How does a protein grip a helical surface where nonpolar leucines and a proline lie among charged and amide side chains? It has to cover the greasy groups without leaving the polar ones short of partners. That is the problem posed by this site on an acylphosphatase from Betaproteobacteria, and the binder here is a nanobody. All structures and binding outcomes below come from computation, not from measurement.

Target sequence: MSEAVRVLITGRVQGVGFRDAALRQACRLGVVGWVRNLVSGQVEAHIQGDNPLVMQMVDWCRQGPPGARVDELVTRPVEIESLSGFSRLPTA

Starting nanobody: QVQLVESGGGLVQAGGSLRLSCAASGSISGIDYYGWYRQAPGKQRELVAAILSSGRAGYADSVKGRFTLSRDNAKNTVYLQMNSLKPEDTAVYYCNVKMDEKYWGQGTQVTVSS

This is the structural model for those sequences.
């Protein structure tokens, strides 16, 4: 059964290729959703798919790409959205 | 061009254990993950465990702590150790491999009697 989580990532996570790396990892796992920078300096993501794969994607986000330093990662359950892929969204 | 052969299913009493195997052969390249799905009569197929090429495994909440997924990279084989089985675990279990697409085995029946 599919589920969705919202993820908020704090640290040195912008300007390090986080969004592009997340896009690639989401494609490998077959999860859908989106990722964006926030004006606060954080990265936010919506990750949706089969629970074990969503959890794997969240675990990947705790590490991030080389050059990233993830100081804090917070998740919360959210409702399923009608999505067909994984995309980068504009900064909010 | 990719073949998956599952084995290890059968009939077991509640509380018992089974070990499923899935051997992959054919045009194997660029594995993203192996997974085990299950489907009970009248229900949707659900992913119960997946193991990434890195060796990291994840589990559905319904089986966490009871099922363990492992892999033997040299043999392109994954194993699902199922302990403390419950009647609710009764289903056809399907192995899959995700590369460019998902490839599926034929399934193996697991029946847990009370």
């Amino acid at each position: 059964m599919s589920e969705a989580v919202r993820v908020l990532i704090t640290g040195r996570v912008q300007g390090v290729g986080f969004r592009d790396a997340a896009l690639r990892q989401a494609c490998r796992l077959g999860v859908v959703g989106w990722v964006r920078n926030l004006v606060s300096g954080q990265v936010e993501a919506h990750i949706q798919g089969d629970n074990p794969l969503v959890m794997q994607m969240v675990d990947w986000c705790r590490q991030g790409p080389p050059g990233a330093r993830v100081d804090e990662l917070v998740t919360r359950p959210v409702e399923i959205e009608s999505l067909s892929g994984f995309s980068r969204l504009p900064t909010a | 061009q990719v073949q998956l052969v599952e084995s290890g299913g059968g009939l077991v009493q509640a509380g018992g254990s089974l070990r499923l195997s899935c051997a992959a052969s054919g045009s194997i390249s660029g594995i993203d993950y192996y997974g085990w799905y299950r489907q009970a009569p009248g229900k949707q197929r659900e992913l119960v465990a997946a193991i990434l090429s890195s060796g990291r495994a994840g589990y559905a909440d319904s089986v966490k702590g009871r099922f363990t997924l492992s892999r033997d990279n040299a043999k392109n084989t994954v194993y699902l150790q199922m302990n403390s089985l419950k009647p609710e675990d009764t289903a056809v279990y399907y192995c899959n491999v995700k590369m460019d697409e998902k490839y599926w085995g034929q399934g193996t029946q697991v029946t847990v009697s009370s």

Numbering runs sequentially along each chain, with no antibody scheme. At the start, the binder's Asp32 and Tyr33 (CDR1) meet the target's Arg28, Leu29 and Leu53. The binder's CDR2 reaches the target's Arg28, Leu29 and Gln56, and its framework Leu47 rests on the target's Asp50, Pro52 and Leu53. Each trial alters the incumbent, the best design so far, and is compared with it.

What is the expected effect of I31T/S53G on binding?

Result: It is expected to diminish binding greatly. The binder's Ile31 (CDR1) only grazes the target's Arg28, while Ser53 (CDR2) hydrogen-bonds to it. The variant has no reliable pose. Glycine removes the hydroxyl and loosens the loop, a plausible cost, though the threonine may contribute.

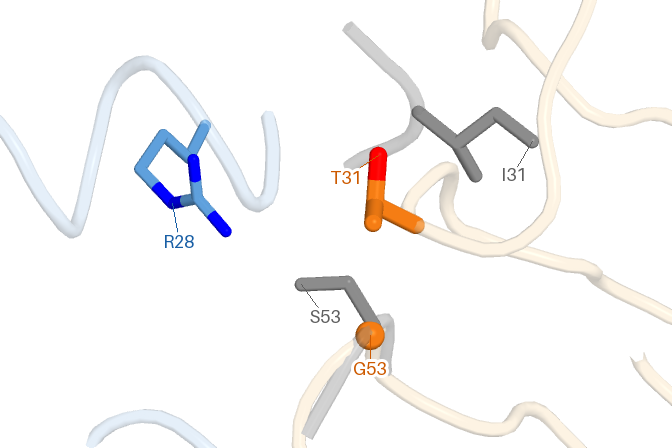
I31T/S53G laid onto the incumbent's pose near target Arg28, with old side chains gray, new ones orange and target residues blue. Each close-up shows one of several predicted models, with close polar atoms joined by dashes; the discussion ignores those that don't recur across predictions.

Does I31S/Y59I affect how the nanobody binds?

Result: It seems to: predicted binding weakens sharply. The binder's Ile31 brushes the target's Arg28, and Tyr59 (CDR2) brushes the target's Asn51 and Pro52. The variant cannot be placed with confidence, and such faint contacts do not explain so large a loss.

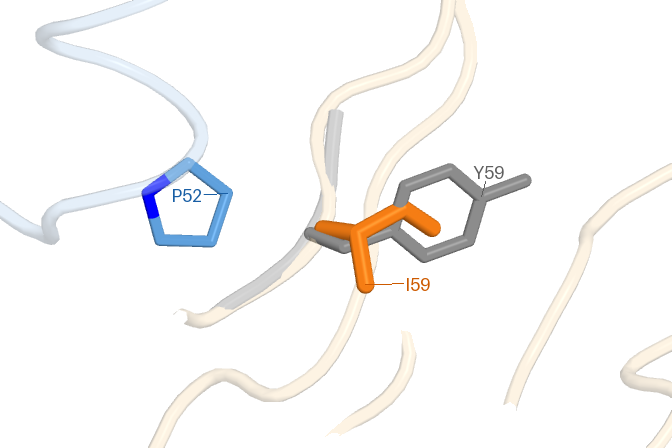
Y59I overlaid on the incumbent's pose, beside target Pro52.

Is the S53Q/G58Y variant worse at binding than the incumbent?

Result: Yes, it is predicted to be far worse. In CDR2, glutamine replaces the short serine that bonds to the target's Arg28, and tyrosine replaces a glycine lying close to the target's Pro52 and Gln56. No dependable pose emerges, perhaps because the larger side chains lack room.

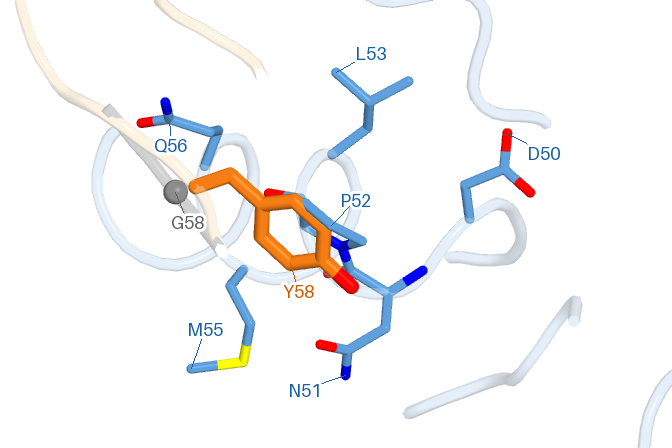
G58Y overlaid on the incumbent's pose, with target Pro52, Gln56 and their neighbours.

What should Y33R/R56N do to binding?

Result: It is expected to diminish binding. The binder's Tyr33 lies against the target's Leu29 and Leu53, and its Arg56 (CDR2) touches the target's Gln56, with a backbone hydrogen bond as well. The variant's position is uncertain. Trading an aromatic ring for a charge beside two leucines is probably unfavorable.

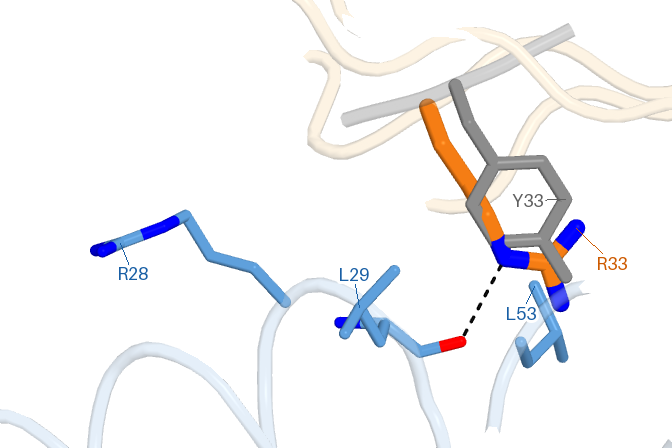
Y33R with target Arg28, Leu29 and Leu53.

Does Y33R/D100S change binding to the target?

Result: It seems to: modelled binding becomes much weaker, with no trustworthy pose. The binder's Asp100 (CDR3) has no lasting target contact, so suspicion again falls on losing the ring that covers the target's leucines. Arginine might also be repelled by the target's nearby Arg28.

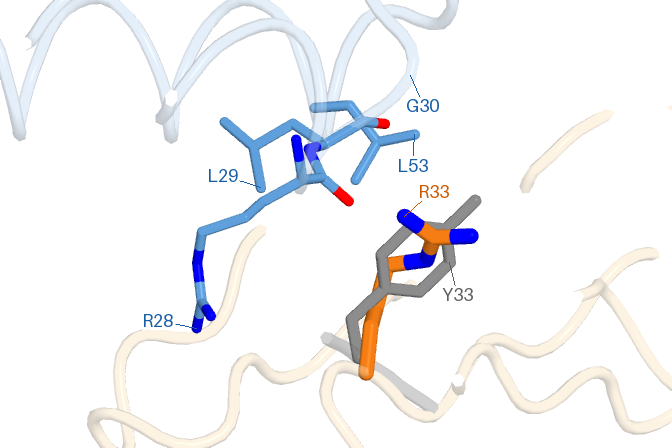
Y33R superimposed on the incumbent's pose, near target Arg28, Leu29 and Leu53.

Does the D32Y/L52M variant bind less well than the incumbent?

Result: Yes, far less well in the prediction. The binder's Asp32 forms a salt bridge with the target's Arg28, and Leu52 (CDR2) nestles against the target's Leu29 and Gln56. Tyrosine gives up the charge, and methionine is more flexible than leucine. Either could explain why no clear pose remains.

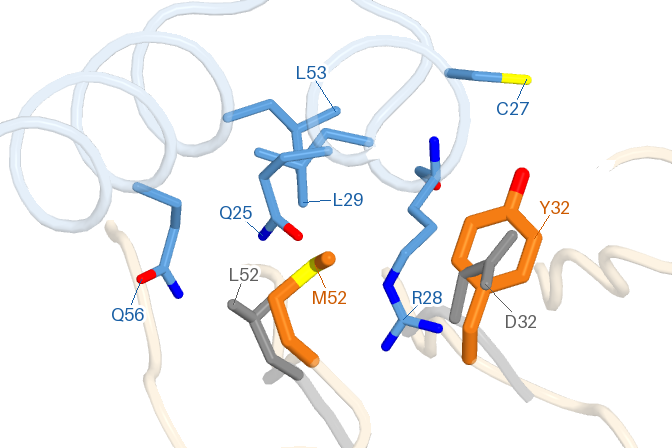
D32Y/L52M superimposed on the incumbent's pose, with target Arg28, Leu29 and Gln56.

What effect is L52S/A57L expected to have?

Result: It is expected to reduce binding greatly, and its placement is unresolved. Serine is likely too small and polar to cover the target's Leu29 as the binder's Leu52 does. Leucine also adds bulk in CDR2 where Ala57 just reaches the target's Gln56.

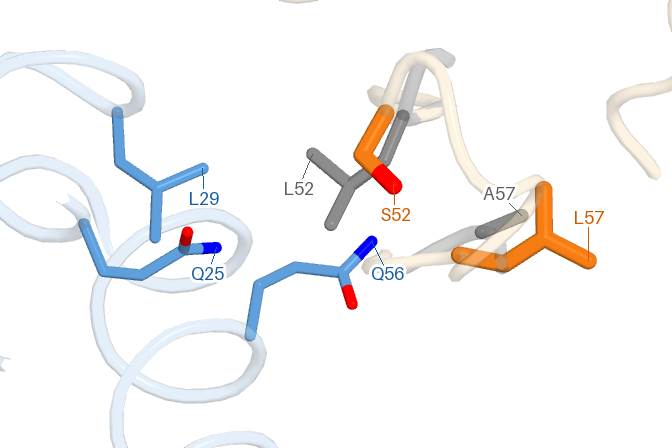
L52S/A57L laid onto the incumbent's pose, with target Gln25, Leu29 and Gln56.

Does A50Y/R56Y make a difference to binding?

Result: It seems to: predicted binding weakens. The binder's Ala50 (CDR2) sits just within reach of the target's Leu53 and Gln56, and its Arg56 contacts that same glutamine. With two tyrosines there is no convincing pose, possibly because a ring overfills the space at position 50.

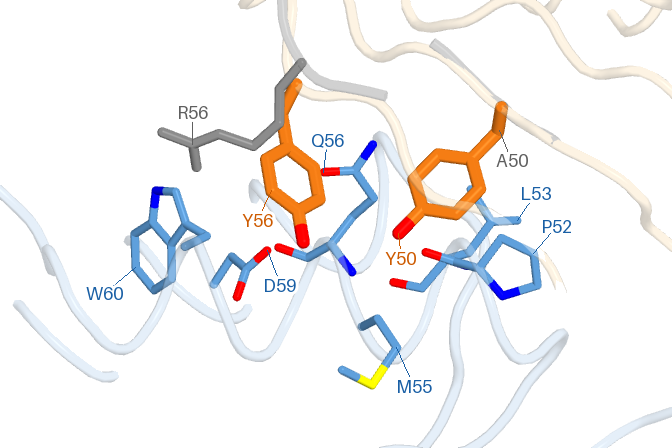
A50Y/R56Y laid onto the incumbent's pose, near target Leu53, Gln56 and Asp59.

Is the A50V/Y59S variant a poorer binder than the incumbent?

Result: No, it is predicted to be better. Where the binder's Ala50 made only glancing contact, Val50 packs against the target's Pro52 and Leu53. Ser59 keeps the tyrosine's light touch on the target's Asn51 and Pro52 and also brushes Met55. The binder's framework Ala60 settles onto the target's Pro52, while its Arg56 loses the backbone hydrogen bond to the target's Gln56.

Valine's extra methyl groups plausibly fill a small nonpolar gap, and the smaller serine may allow a closer approach, but their shares cannot be separated. Both substitutions are carried forward in the new incumbent.

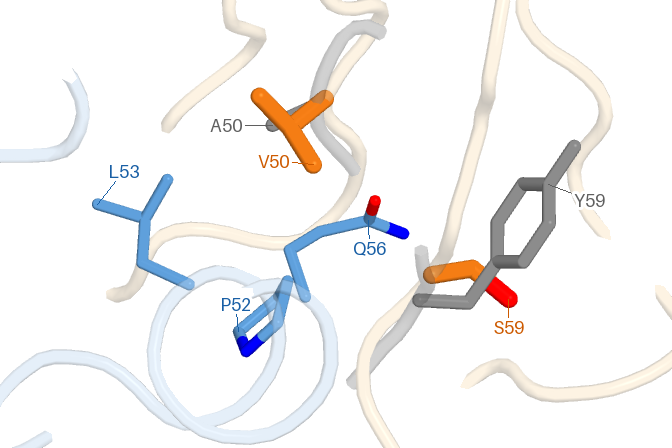
A50V/Y59S with target Pro52, Leu53 and Gln56.

What is the expected effect of Y33T/R56N?

Result: It is expected to diminish binding severely, leaving no reliable pose. The binder's Arg56 now only skims the target's Gln56 and Asp59, whereas Tyr33 still covers the target's Leu29 and Leu53. Threonine probably cannot span both leucines, though losing a positive charge near the aspartate may also matter.

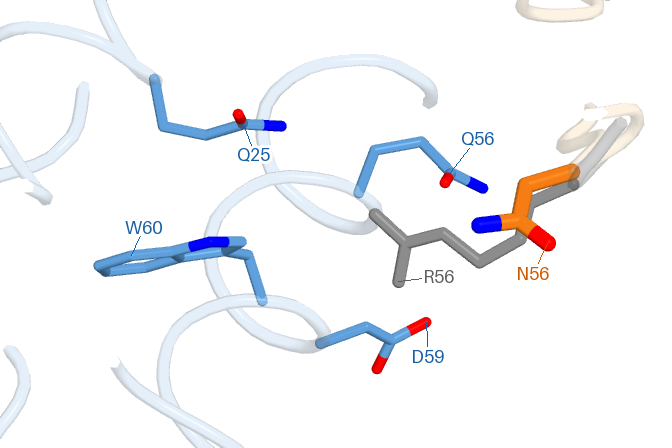
R56N overlaid on the incumbent's pose, near target Gln56 and Asp59.

Does Y33Q/V50W affect how the target is bound?

Result: It seems to: computed binding falls steeply. The binder's Tyr33 and Val50 both press on the target's Leu53, flanked by Leu29 and Pro52 respectively. The variant cannot be confidently positioned. Glutamine offers this nonpolar patch a polar amide, and tryptophan is probably too large for the valine's place.

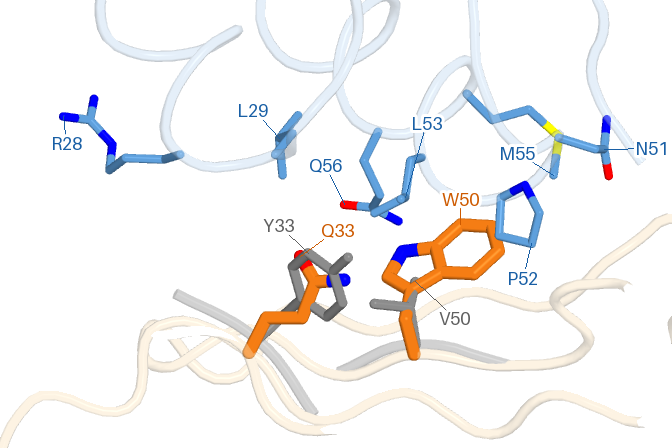
Y33Q/V50W overlaid on the incumbent's pose, with target Leu29, Pro52 and Leu53.

Is D32P/L52M worse at binding than the incumbent?

Result: Yes, it is modelled as much worse, without a credible pose. The binder's Asp32 rests against the target's Arg28, and its Leu52 against the target's Leu29 and Gln56. Proline removes a complementary charge and constrains CDR1. Methionine has now featured in both losses involving position 32, so neither position can be singled out.

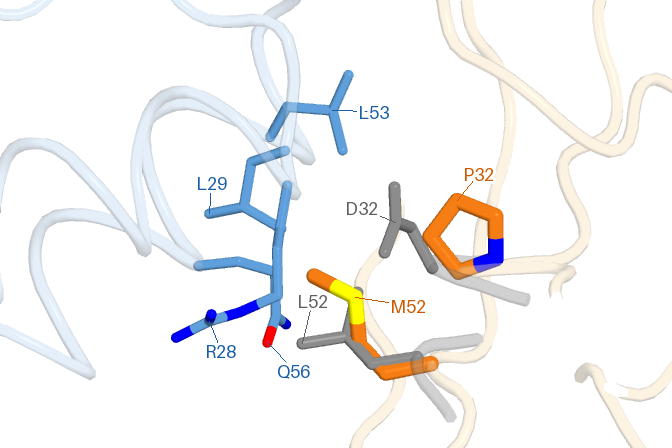
D32P/L52M superimposed on the incumbent's pose, with target Arg28, Leu29 and Gln56.

How is Y33A/A57S expected to alter binding?

Result: It is expected to weaken binding greatly, and the pose becomes uncertain. Alanine strips away the binder's ring over the target's Leu29 and Leu53. Serine merely adds a hydroxyl where the binder grazes the target's Gln56, so the missing ring seems the likelier cause.

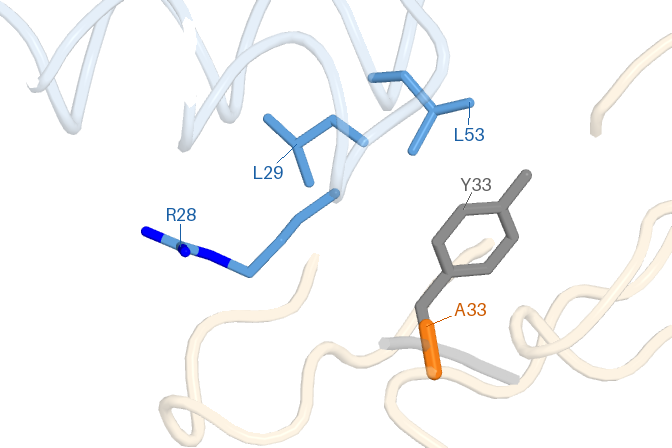
Y33A superimposed on the incumbent's pose, with target Arg28, Leu29 and Leu53.

Does L52T/G55D have any bearing on binding?

Result: It seems to: predicted binding weakens a great deal. The binder's Thr52 keeps the leucine's contact with the target's Gln56 but no longer packs against Leu29. Its Asp55 (CDR2), like the glycine before it, makes no steady contact. The binder's Val50 and the backbone hydrogen bond of its Arg56 now engage the target's Gln56, yet these gains do not compensate. Covering the target's Leu29 appears to matter more, although replacing glycine could also strain the loop.

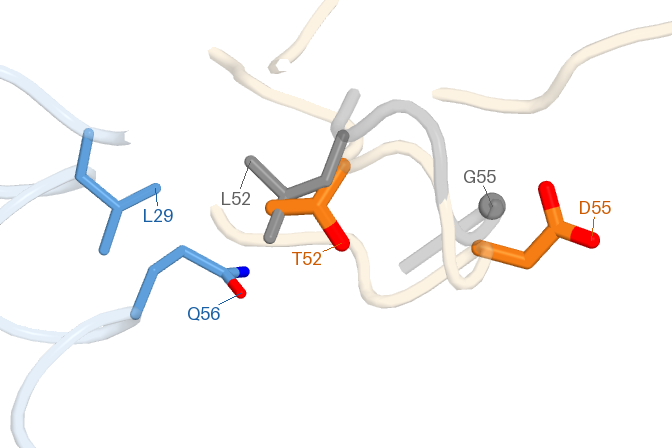
L52T/G55D with target Leu29 and Gln56.

Does the V50I/K98P variant fall below the incumbent in binding?

Result: Yes, far below in the prediction, with no well-defined pose. Isoleucine enlarges the binder's Val50, already packed against the target's Pro52 and Leu53. Proline replaces Lys98 (CDR3), which lightly touches the target's Cys27 and Arg28. Crowding or a distorted backbone could be responsible.

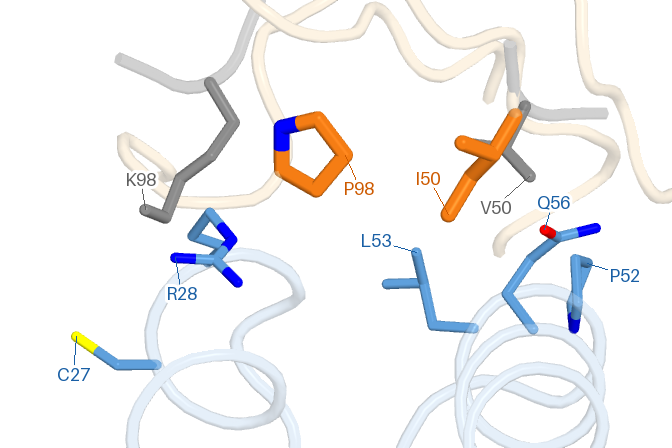
V50I/K98P laid onto the incumbent's pose, with target Cys27, Arg28, Pro52 and Leu53.

What should V50I/A57E do to binding?

Result: It is expected to diminish binding greatly. The binder's Ile50 retains the target's Pro52 and Leu53 and adds Gln56, to which Glu57 gains a backbone hydrogen bond that alanine lacked. However, the binder's Ala60 loses its packing on the target's Pro52. Isoleucine may wedge the surfaces apart, or glutamate may be unwelcome near the target's Asp59. Added contacts alone evidently do not ensure a better prediction.

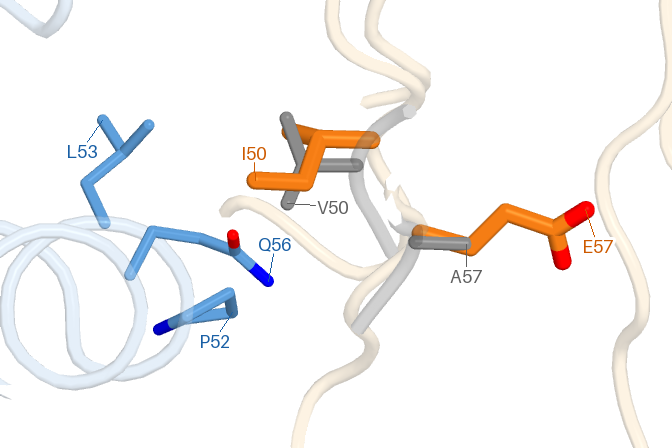
V50I/A57E with target Pro52, Leu53 and Gln56.

Does Y33W/A57T affect how the nanobody binds?

Result: It seems to: predicted binding improves. The binder's Trp33 covers the target's Leu29 and Leu53 as tyrosine did, and adds a hydrogen bond to the backbone of Leu29. Indole suits such a spot, pairing a broad nonpolar face with an NH donor. The binder's Thr57 turns alanine's faint contact with the target's Gln56 into a backbone hydrogen bond. Glutamate made that bond in a losing variant, so it is no guarantee, and neither substitution is tested alone. Both pass into the new incumbent.

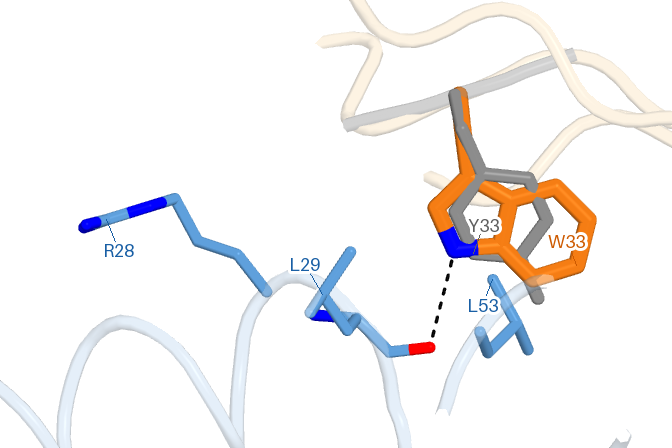
Y33W with target Arg28, Leu29 and Leu53.

Is the V50S/G58R variant worse at binding than the incumbent?

Result: Yes, it is predicted to be far worse, and its placement is doubtful. In this incumbent, the binder's Val50 lightly touches the target's Pro52, Leu53 and Gln56, and its Gly58 skirts the same proline and glutamine. Serine brings polarity to a greasy spot, while arginine, like tyrosine earlier, may not fit where glycine sits.

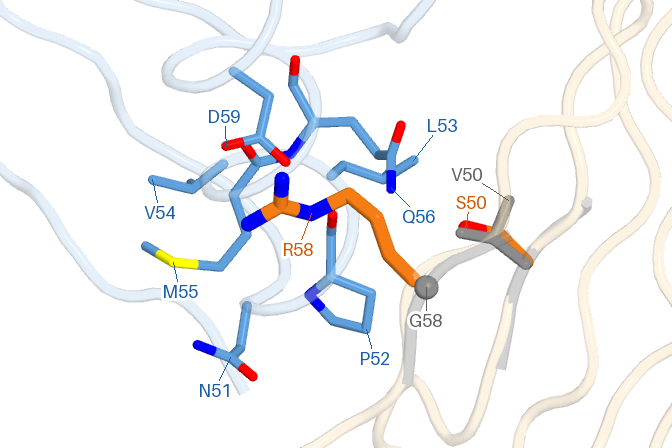
V50S/G58R laid onto the incumbent's pose, with target Pro52, Leu53 and Gln56.

Which design is best overall?

It is the one carrying Y33W/A50V/A57T/Y59S. It is predicted to bind far better than the start, and its modelled interface is moderately confident.

Final nanobody: QVQLVESGGGLVQAGGSLRLSCAASGSISGIDWYGWYRQAPGKQRELVAVILSSGRTGSADSVKGRFTLSRDNAKNTVYLQMNSLKPEDTAVYYCNVKMDEKYWGQGTQVTVSS

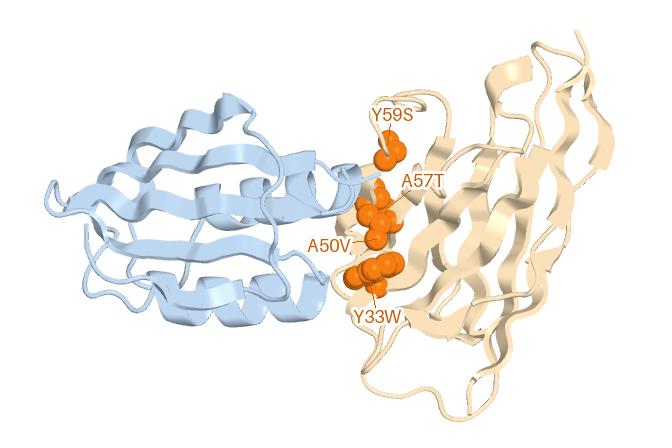
The final complex, with the target pale blue, the binder pale orange and side chains that differ from the start as orange spheres.

What does this target want from a binder?

The predictions favor close nonpolar cover for the target's Leu29, Pro52 and Leu53. On the binder, that means a large aromatic at position 33, best seen with tryptophan, leucines at 47 and 52, a compact valine at 50 and alanine at 60. Small serine at 59 and threonine at 57 accompany the gains.

Polar contacts surround this core. The binder's Asp32 lies against the target's Arg28, its Arg56 forms a salt bridge with the target's Asp59, and its Thr57 makes a backbone hydrogen bond to the target's Gln56. The framework adds hydrogen bonds, untested by substitution, from the binder's Tyr37, Arg45 and Asp61 to the target's Asp50, Met1 and Asn51 respectively, the last two involving backbone.

The predictions disfavor small or nonaromatic polar residues at binder position 33, anything polar or larger than valine at 50, bulk at 58, and replacing Asp32, Leu52, Ser53 or Arg56. Because every trial pairs two substitutions, these preferences are inferences from the overall pattern.